Engineer: The target is a DUF2384 domain-containing protein from the Telluria group, with this sequence: MREAPGVQLFDAVEAGVPTDVVKLIAKATGEPASVIMGLAGVSQTTFVRNEAANKPLPDVAGHRIMAYLRLLATLHRMLDESGDPEQMKSFDLEGWFAHWVHESLPELGDKTPADMLRNPEGQRAVEQVLERMRGGLAA

The starting nanobody, numbered sequentially along the chain, is: EVQLVESGGGLVQPGGSLTLSCAASGFTISDYSMAWYRQAPGKKRELVAYIFISGYASYMKSVKGRFTISRDNAKNSVYLQMNSLRAEDTAVYYCAALLGISLPLYWGQGTLVTVSS

Here is the predicted structure of the unmutated complex.
């Protein structure tokens, strides 16, 4: 199942990101769903309408949610590469990450990772910032 | 010269409490995230508690509710309040200052905590 994540990601983008994903992220991180909607740039009105109609998030909001999840997956992969995944699973990574995306970072010109998710260039910049912390979390 | 100096370690019985202190010199902690790590004999160093510049804190799941990290920027110090201590909390505890996204730049020498039953 995990051996073809690129194909699954392509299919998810083509089909659209379900509104339920916002609620799952909120539950996993402990953030209010309204905060996750704000990160995605989707209004409460649009979210409720699409949920009721069993429609996915608008395309731009869906792309931002997928970028958020890809960054979180990168953080989890760093656990696997550290050789001590049990230790990193014991730390509240989802909660840490959810707060971290709203912190102003000097590396990002005092913008937040959440701000940078608006477009692919910003997403790449945040990915580079995460990759540099590989030693810090694994240490 | 940049230094982080931990203090407050010692021998404590299970169920007991300790407060660890970390005094910084040569830099101001207000620009850094700060963390406590620990290393038990024969084990890898592990992140115990993390505090953002904003004051928001995250914890190792096994210590959440028992340990509290705090910072006092005016005293240039970081603290770890450890309550309801258990034998598995025995370790050398290290203070660290992190730049930006949790990249440790400065480490202390450590303070030993022994929880003995």
């Amino acid at each position: 199942m995990r051996e073809a994540p690129g194909v699954q990601l392509f299919d998810a983008v083509e089909a659209g990101v379900p509104t339920d994903v916002v609620k799952l992220i909120a539950k996993a991180t402990g953030e209010p769903a309204s905060v996750i909607m704000g990160l995605a740039g989707v209004s409460q009105t649009t979210f409720v309408r699409n949920e009721a109609a069993n429609k996915p998030l608008p395309d731009v909001a869906g792309h931002r949610i997928m970028a958020y999840l890809r960054l979180l997956a990168t953080l989890h992969r760093m656990l696997d590469e550290s050789g001590d995944p049990e230790q990193m699973k014991s730390f509240d990574l989802e909660g840490w990450f959810a707060h971290w995306v709203h912190e102003s970072l000097p590396e990002l010109g005092d913008k937040t990772p959440a701000d940078m998710l608006r477009n692919p260039e910003g997403q790449r910049a945040v990915e580079q910032v995460l990759e540099r912390m590989r030693g810090g979390l694994a240490a | 010269e940049v230094q982080l100096v931990e203090s407050g370690g010692g021998l404590v019985q299970p169920g007991g409490s300790l407060t660890l202190s970390c005094a910084a010199s040569g830099f101001t902690i207000s620009d850094y995230s700060m963390a406590w790590y620990r290393q038990a004999p024969g084990k890898k160093r592990e992140l115990v508690a993390y505090i953002f510049i904003s004051g928001y804190a995250s914890y190792m799941k096994s210590v959440k509710g028992r340990f509290t990290i705090s910072r006092d920027n005016a005293k240039n110090s970081v603290y770890l309040q450890m309550n309801s201590l258990r034998a598995e909390d025995t370790a050398v505890y290290y203070c660290a200052a992190l730049l930006g996204i949790s990249l440790p730049l400065y480490w202390g020498q450590g303070t030993l905590v022994t929880v003995s039953s």

Analyst: All the structures and binding effects we discuss are computed predictions, not measurements.

Engineer: The first trial is S54L, in the binder's CDR2. What happens?

Analyst: The variant is predicted to bind far worse, so Ser54 stays. That serine hydrogen-bonds to the target's His99 and Glu103, whereas the leucine variant has no reliable modelled placement. Leucine lacks a hydroxyl and adds bulk, which probably suits this polar spot poorly.

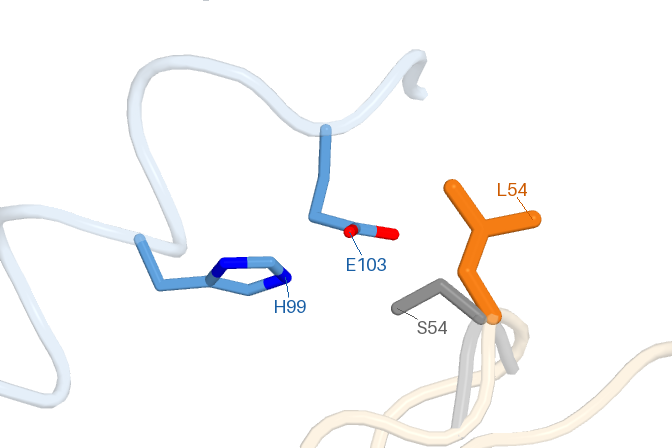
S54L laid onto the parent's pose near target His99 and Glu103, with the old side chain gray, the new one orange and target residues blue. Only one of the repeated predictions is pictured each time, with dashes for its possible hydrogen bonds; the text goes by what most predictions agree on, which may be fewer bonds.

Engineer: What about Y56R, in the same loop?

Analyst: It scores far above the parent sequence and is carried forward. Tyr56 simply rests against the target's His99. Arginine keeps that contact, lies against His102, hydrogen-bonds to its backbone and forms a salt bridge with Glu103. A long, positive side chain seems well matched to this helix end and its acidic neighbor.

Elsewhere, the binder's Ala57 backbone gains a hydrogen bond to His99 as Ser54 loses one. Binder Lys61 meets target Asp92, and binder Ile101 trades target Leu105 and Val129 for Trp96.

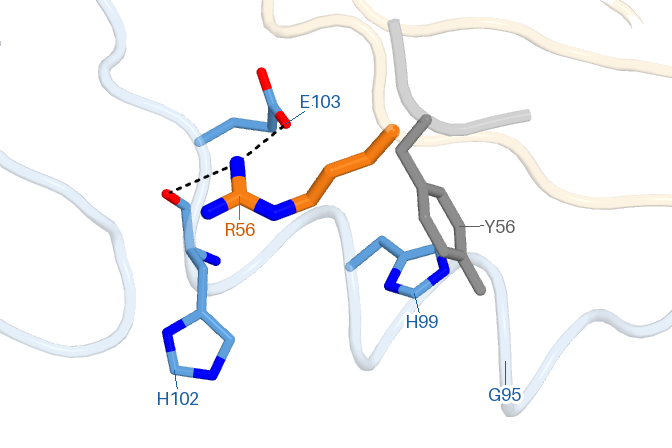
Y56R with target Gly95, His99, His102 and Glu103.

Engineer: How does S102K, in CDR3, fare?

Analyst: The predicted effect is strongly negative, and the mutation is dropped. The binder's Ser102 only grazes target Met133, and with lysine no dependable pose emerges. The nearby target surface includes Met78 and Leu79, so the cost may come from putting a charge among hydrophobic side chains.

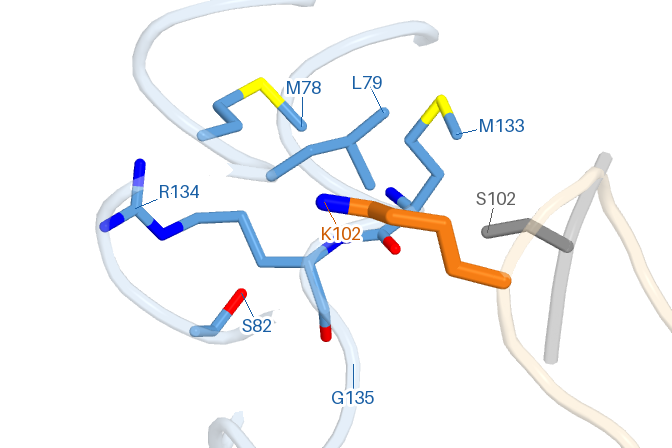
S102K laid onto the parent's pose near target Met78, Leu79, Met133 and Arg134.

Engineer: Back in CDR2, what does S58A do?

Analyst: It is predicted to diminish binding sharply, so the parent sequence keeps Ser58. Both serine and alanine sit against the target's Phe91 and Trp96, and the variant even adds a hydrogen bond from the binder's Leu47 backbone to target Gln87. Serine's polarity may matter, but the contacts don't explain the drop.

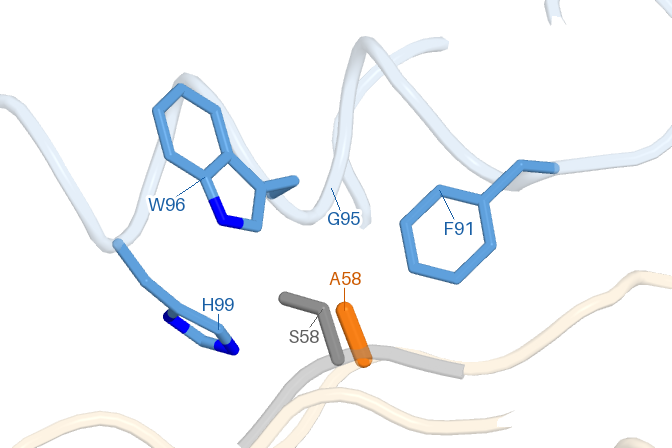
S58A with target Phe91, Gly95, Trp96 and His99.

Engineer: And S102F, in CDR3?

Analyst: This variant is predicted to bind better and becomes the parent sequence. Where serine hardly reaches the target's Met133, phenylalanine nestles against Leu75, Met78, Leu79 and Met133. These helical residues form a hydrophobic patch, and covering it with a nonpolar ring plausibly supplies the gain. That reading also fits the poor result with lysine.

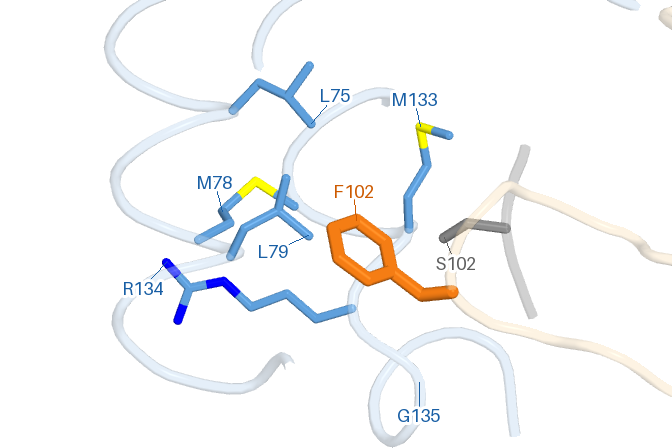
S102F with target Leu75, Met78, Leu79 and Met133.

Engineer: What comes of F52M, in CDR2?

Analyst: It scores far below the parent sequence, and Phe52 is retained. The binder's ring touches four target residues: Trp96, His99, Trp100 and Glu103. The methionine variant cannot be placed with confidence. Methionine is also hydrophobic, so I infer that this aromatic cluster needs the broad, rigid face of a ring more than a flexible chain.

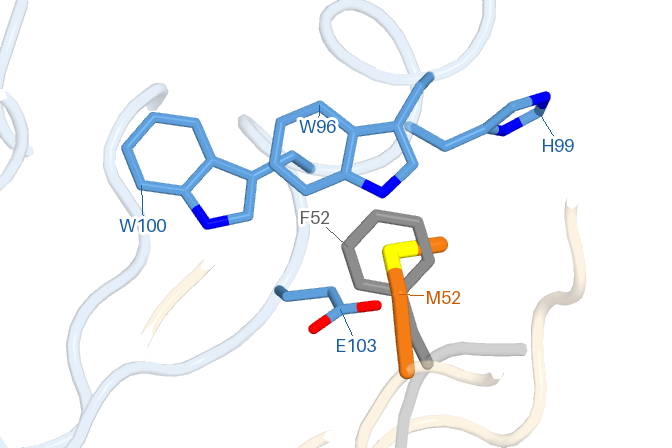
F52M with target Trp96, His99, Trp100 and Glu103.

Engineer: How does R56H compare?

Analyst: Histidine is predicted to bind worse, so Arg56 remains. It still touches the target's His99, but the contacts with His102 and the salt bridge to Glu103 disappear, as does the bond from the binder's Ala57 backbone to His99. Like tyrosine, the mostly neutral histidine probably lacks the charge and flexible reach that arginine brings.

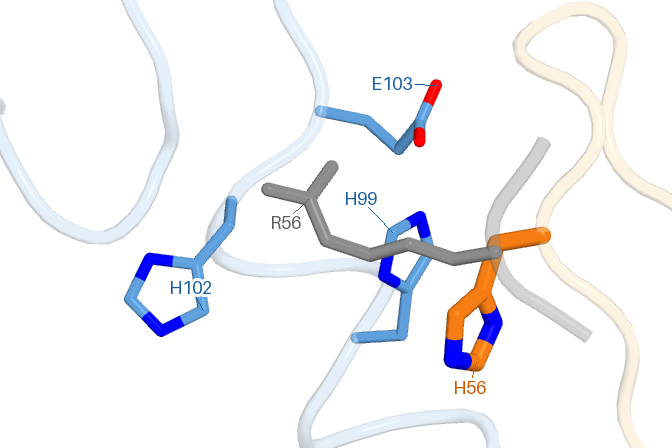
R56H with target His99, His102 and Glu103.

Engineer: What is the effect of S54T?

Analyst: The predicted effect is negative, and serine stays. In this parent sequence, Ser54 hydrogen-bonds to the target's Glu103 through both its backbone and its side chain. Threonine keeps the side-chain bond and presses against Glu103, but loses the backbone bond. The binder's Arg56 also loses its hydrogen bond to target His102. The extra methyl group may nudge the loop out of position.

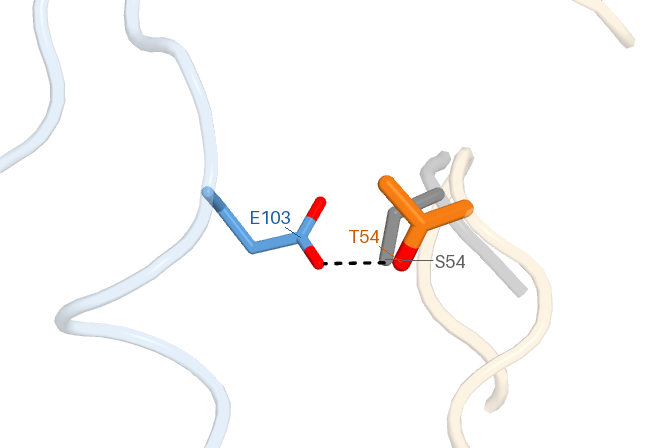
S54T with target Glu103.

Engineer: And S54Y at the same position?

Analyst: That variant is predicted to bind much worse and is set aside. Serine's two hydrogen bonds to target Glu103 give way to a model with no trustworthy pose. Tyrosine has a hydroxyl, but holds it at the far end of a large ring. Together with leucine and threonine, it suggests a need for a very small polar residue here.

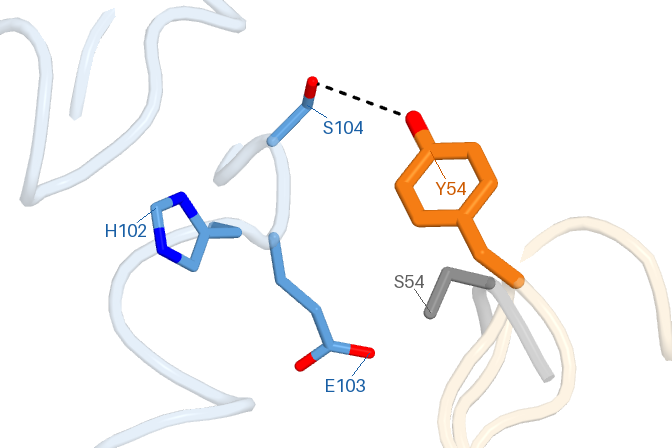
S54Y with target His102, Glu103 and Ser104.

Engineer: Moving to CDR3, what does L103S change?

Analyst: It scores about level with the parent sequence, which keeps Leu103. Neither leucine nor serine makes a consistent contact with the target. That may be why such a large change in size and polarity matters so little.

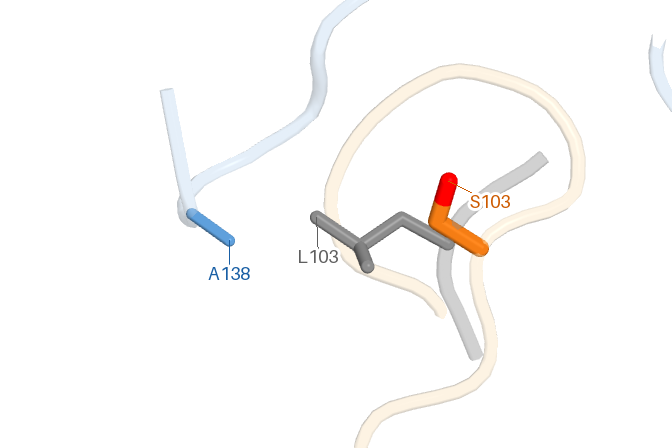
L103S with target Ala138.

Engineer: What about G100N, also in CDR3?

Analyst: It is predicted to boost binding, and it joins the parent sequence. Glycine has no lasting target contact, while asparagine lies against the target's Met133 and hydrogen-bonds to its backbone. The amide seems to give CDR3 an extra anchor.

The framework contacts shift too. Binder Lys44 meets target Glu86, binder Arg45 hydrogen-bonds to target Gln87, and binder Leu47 exchanges its packing against Gln87 for a backbone-to-backbone bond. Binder Lys61 loses its bond to the target's Lys89 backbone and its packing against Ser90. The gain may therefore not be wholly local.

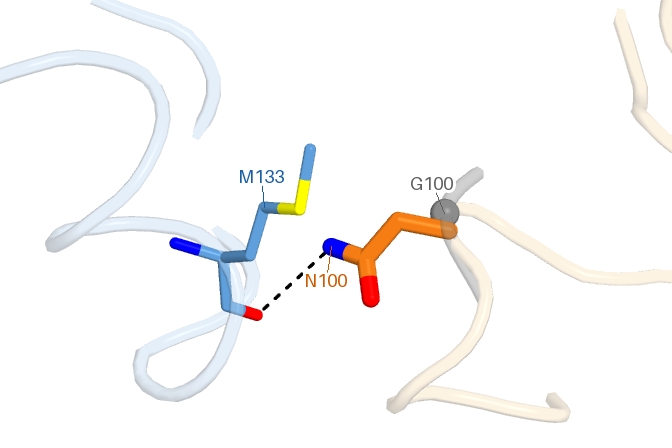
G100N with target Met133.

Engineer: With Asn100 in the binder, how does L103T do?

Analyst: Predicted binding is essentially unchanged, so leucine stays. Both side chains merely brush the target's Met133 and Gly136, leaving little for threonine to alter. Binder Lys61 regains its packing against target Ser90, while binder Arg45 loses its bond to target Gln87.

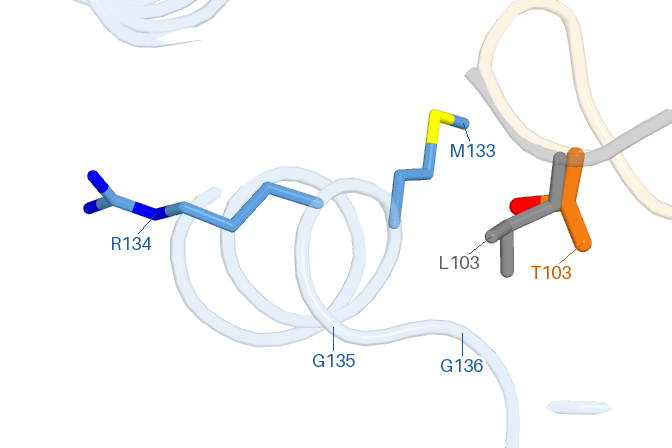
L103T with target Met133, Arg134, Gly135 and Gly136.

Engineer: What happens with S58K, in CDR2?

Analyst: It scores below the parent sequence and is not kept. Lysine preserves serine's contacts with the target's Phe91 and Trp96, and adds both packing against Gly95 and a hydrogen bond to its backbone. However, binder Arg56 loses its packing against target His102 and its salt bridge with Glu103, and binder Arg45 loses its bond to target Gln87. The longer, charged chain may disturb Arg56 enough to outweigh its own new contacts.

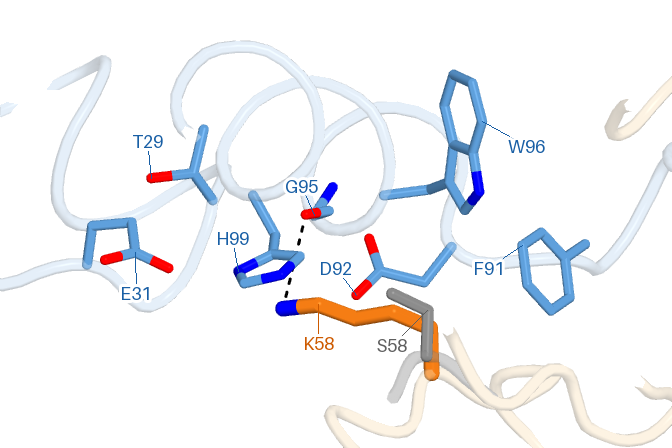
S58K with target Phe91, Asp92, Gly95, Trp96 and His99.

Engineer: How about L103F, in CDR3?

Analyst: The predicted effect is roughly neutral, and the parent sequence stands. Leucine skims the target's Met133 and Gly136, whereas phenylalanine settles against Gly135 and Gly136. Binder Leu99 gains contact with target Ala138 and a backbone bond with Ala139, and binder Asn100 bonds to the backbone of target Leu137. Binder Arg45 again loses its bond to Gln87. Added contacts along the target's C-terminal tail apparently bring little net benefit.

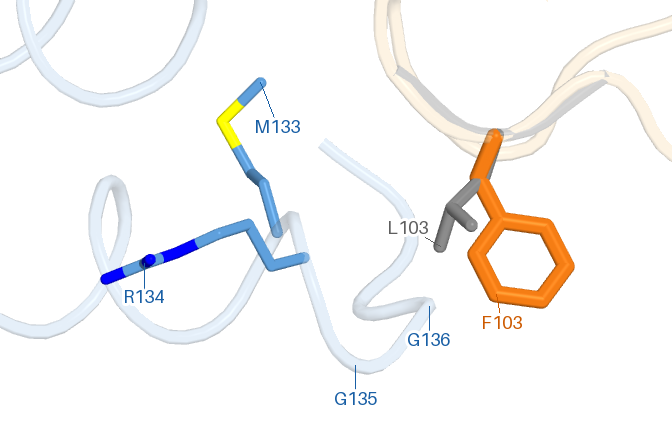
L103F with target Met133, Arg134, Gly135 and Gly136.

Engineer: What does Y50I do in CDR2?

Analyst: It is predicted to diminish binding, so Tyr50 is kept. Both residues lean on the target's Phe91 and Trp96, but a branched aliphatic chain may fit those rings less well. The binder also loses the Lys44 contact with target Glu86 and the bonds from Arg45 and Leu47 to target Gln87. New contacts from binder Lys61 to target Lys89 and Ser90, and from binder Leu99 to target Ala139, don't appear to compensate.

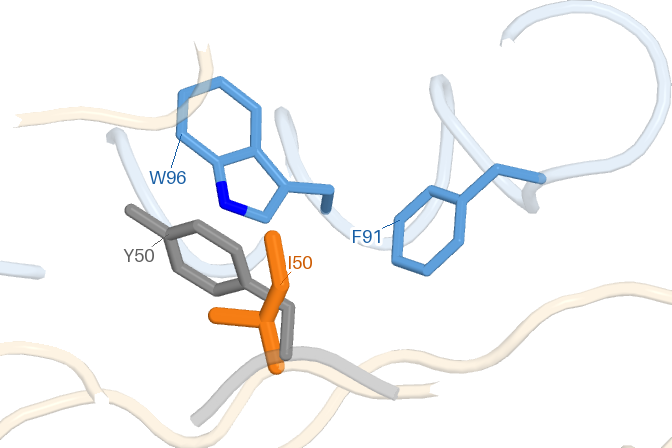
Y50I with target Phe91 and Trp96.

Engineer: And Y50F?

Analyst: It scores about the same as the parent sequence, which retains tyrosine. Phenylalanine keeps the contacts with target Phe91 and Trp96, and only the bond from binder Arg45 to target Gln87 is lost. Set beside isoleucine, this suggests that the ring matters and the hydroxyl is dispensable.

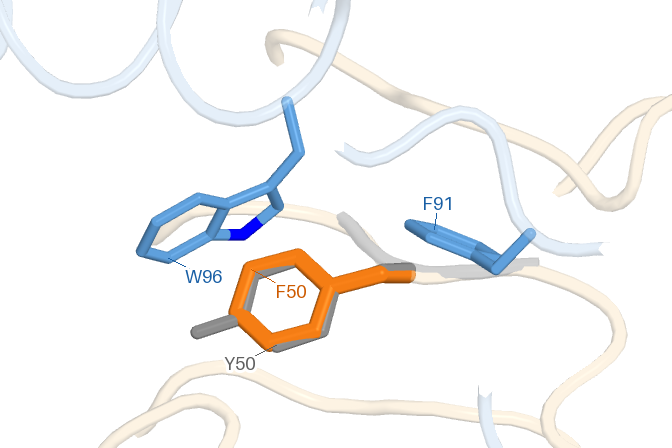
Y50F with target Phe91 and Trp96.

Engineer: Which design ranks highest overall?

Analyst: The one combining Y56R, S102F and G100N. It is predicted to bind far better than the starting nanobody, with a confidently modelled interface. Its sequence is: EVQLVESGGGLVQPGGSLTLSCAASGFTISDYSMAWYRQAPGKKRELVAYIFISGRASYMKSVKGRFTISRDNAKNSVYLQMNSLRAEDTAVYYCAALLNIFLPLYWGQGTLVTVSS

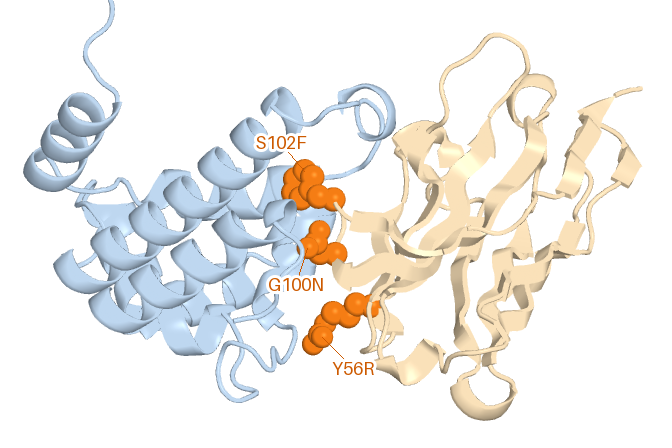
The whole final complex, with the target pale blue, the binder pale orange and side chains that differ from the start as orange spheres.

Engineer: So what does this target want from a binder?

Analyst: The predictions favor a CDR2 that covers the target's Phe91, Trp96, His99 and Trp100 with aromatic rings: phenylalanine at binder position 52, and tyrosine or phenylalanine at 50. Beside them, they favor a small Ser54 and a long, positive Arg56, both engaging target Glu103. Serine is also preferred at 58, for less clear reasons.

In CDR3, they favor a hydrophobic ring at 102 against the target's Leu75, Met78, Leu79 and Met133, and an asparagine at 100 that bonds to the Met133 backbone. Binder position 103 tolerates every replacement tried. The binder's Ile101 and the backbone bonds from Leu47, Tyr59 and Lys61 also feature in the modelled interface, though no trial mutates them.

The predictions argue against extra bulk at 54, losing the ring at 50 or 52, tyrosine or histidine at 56, alanine or lysine at 58, and lysine at 102.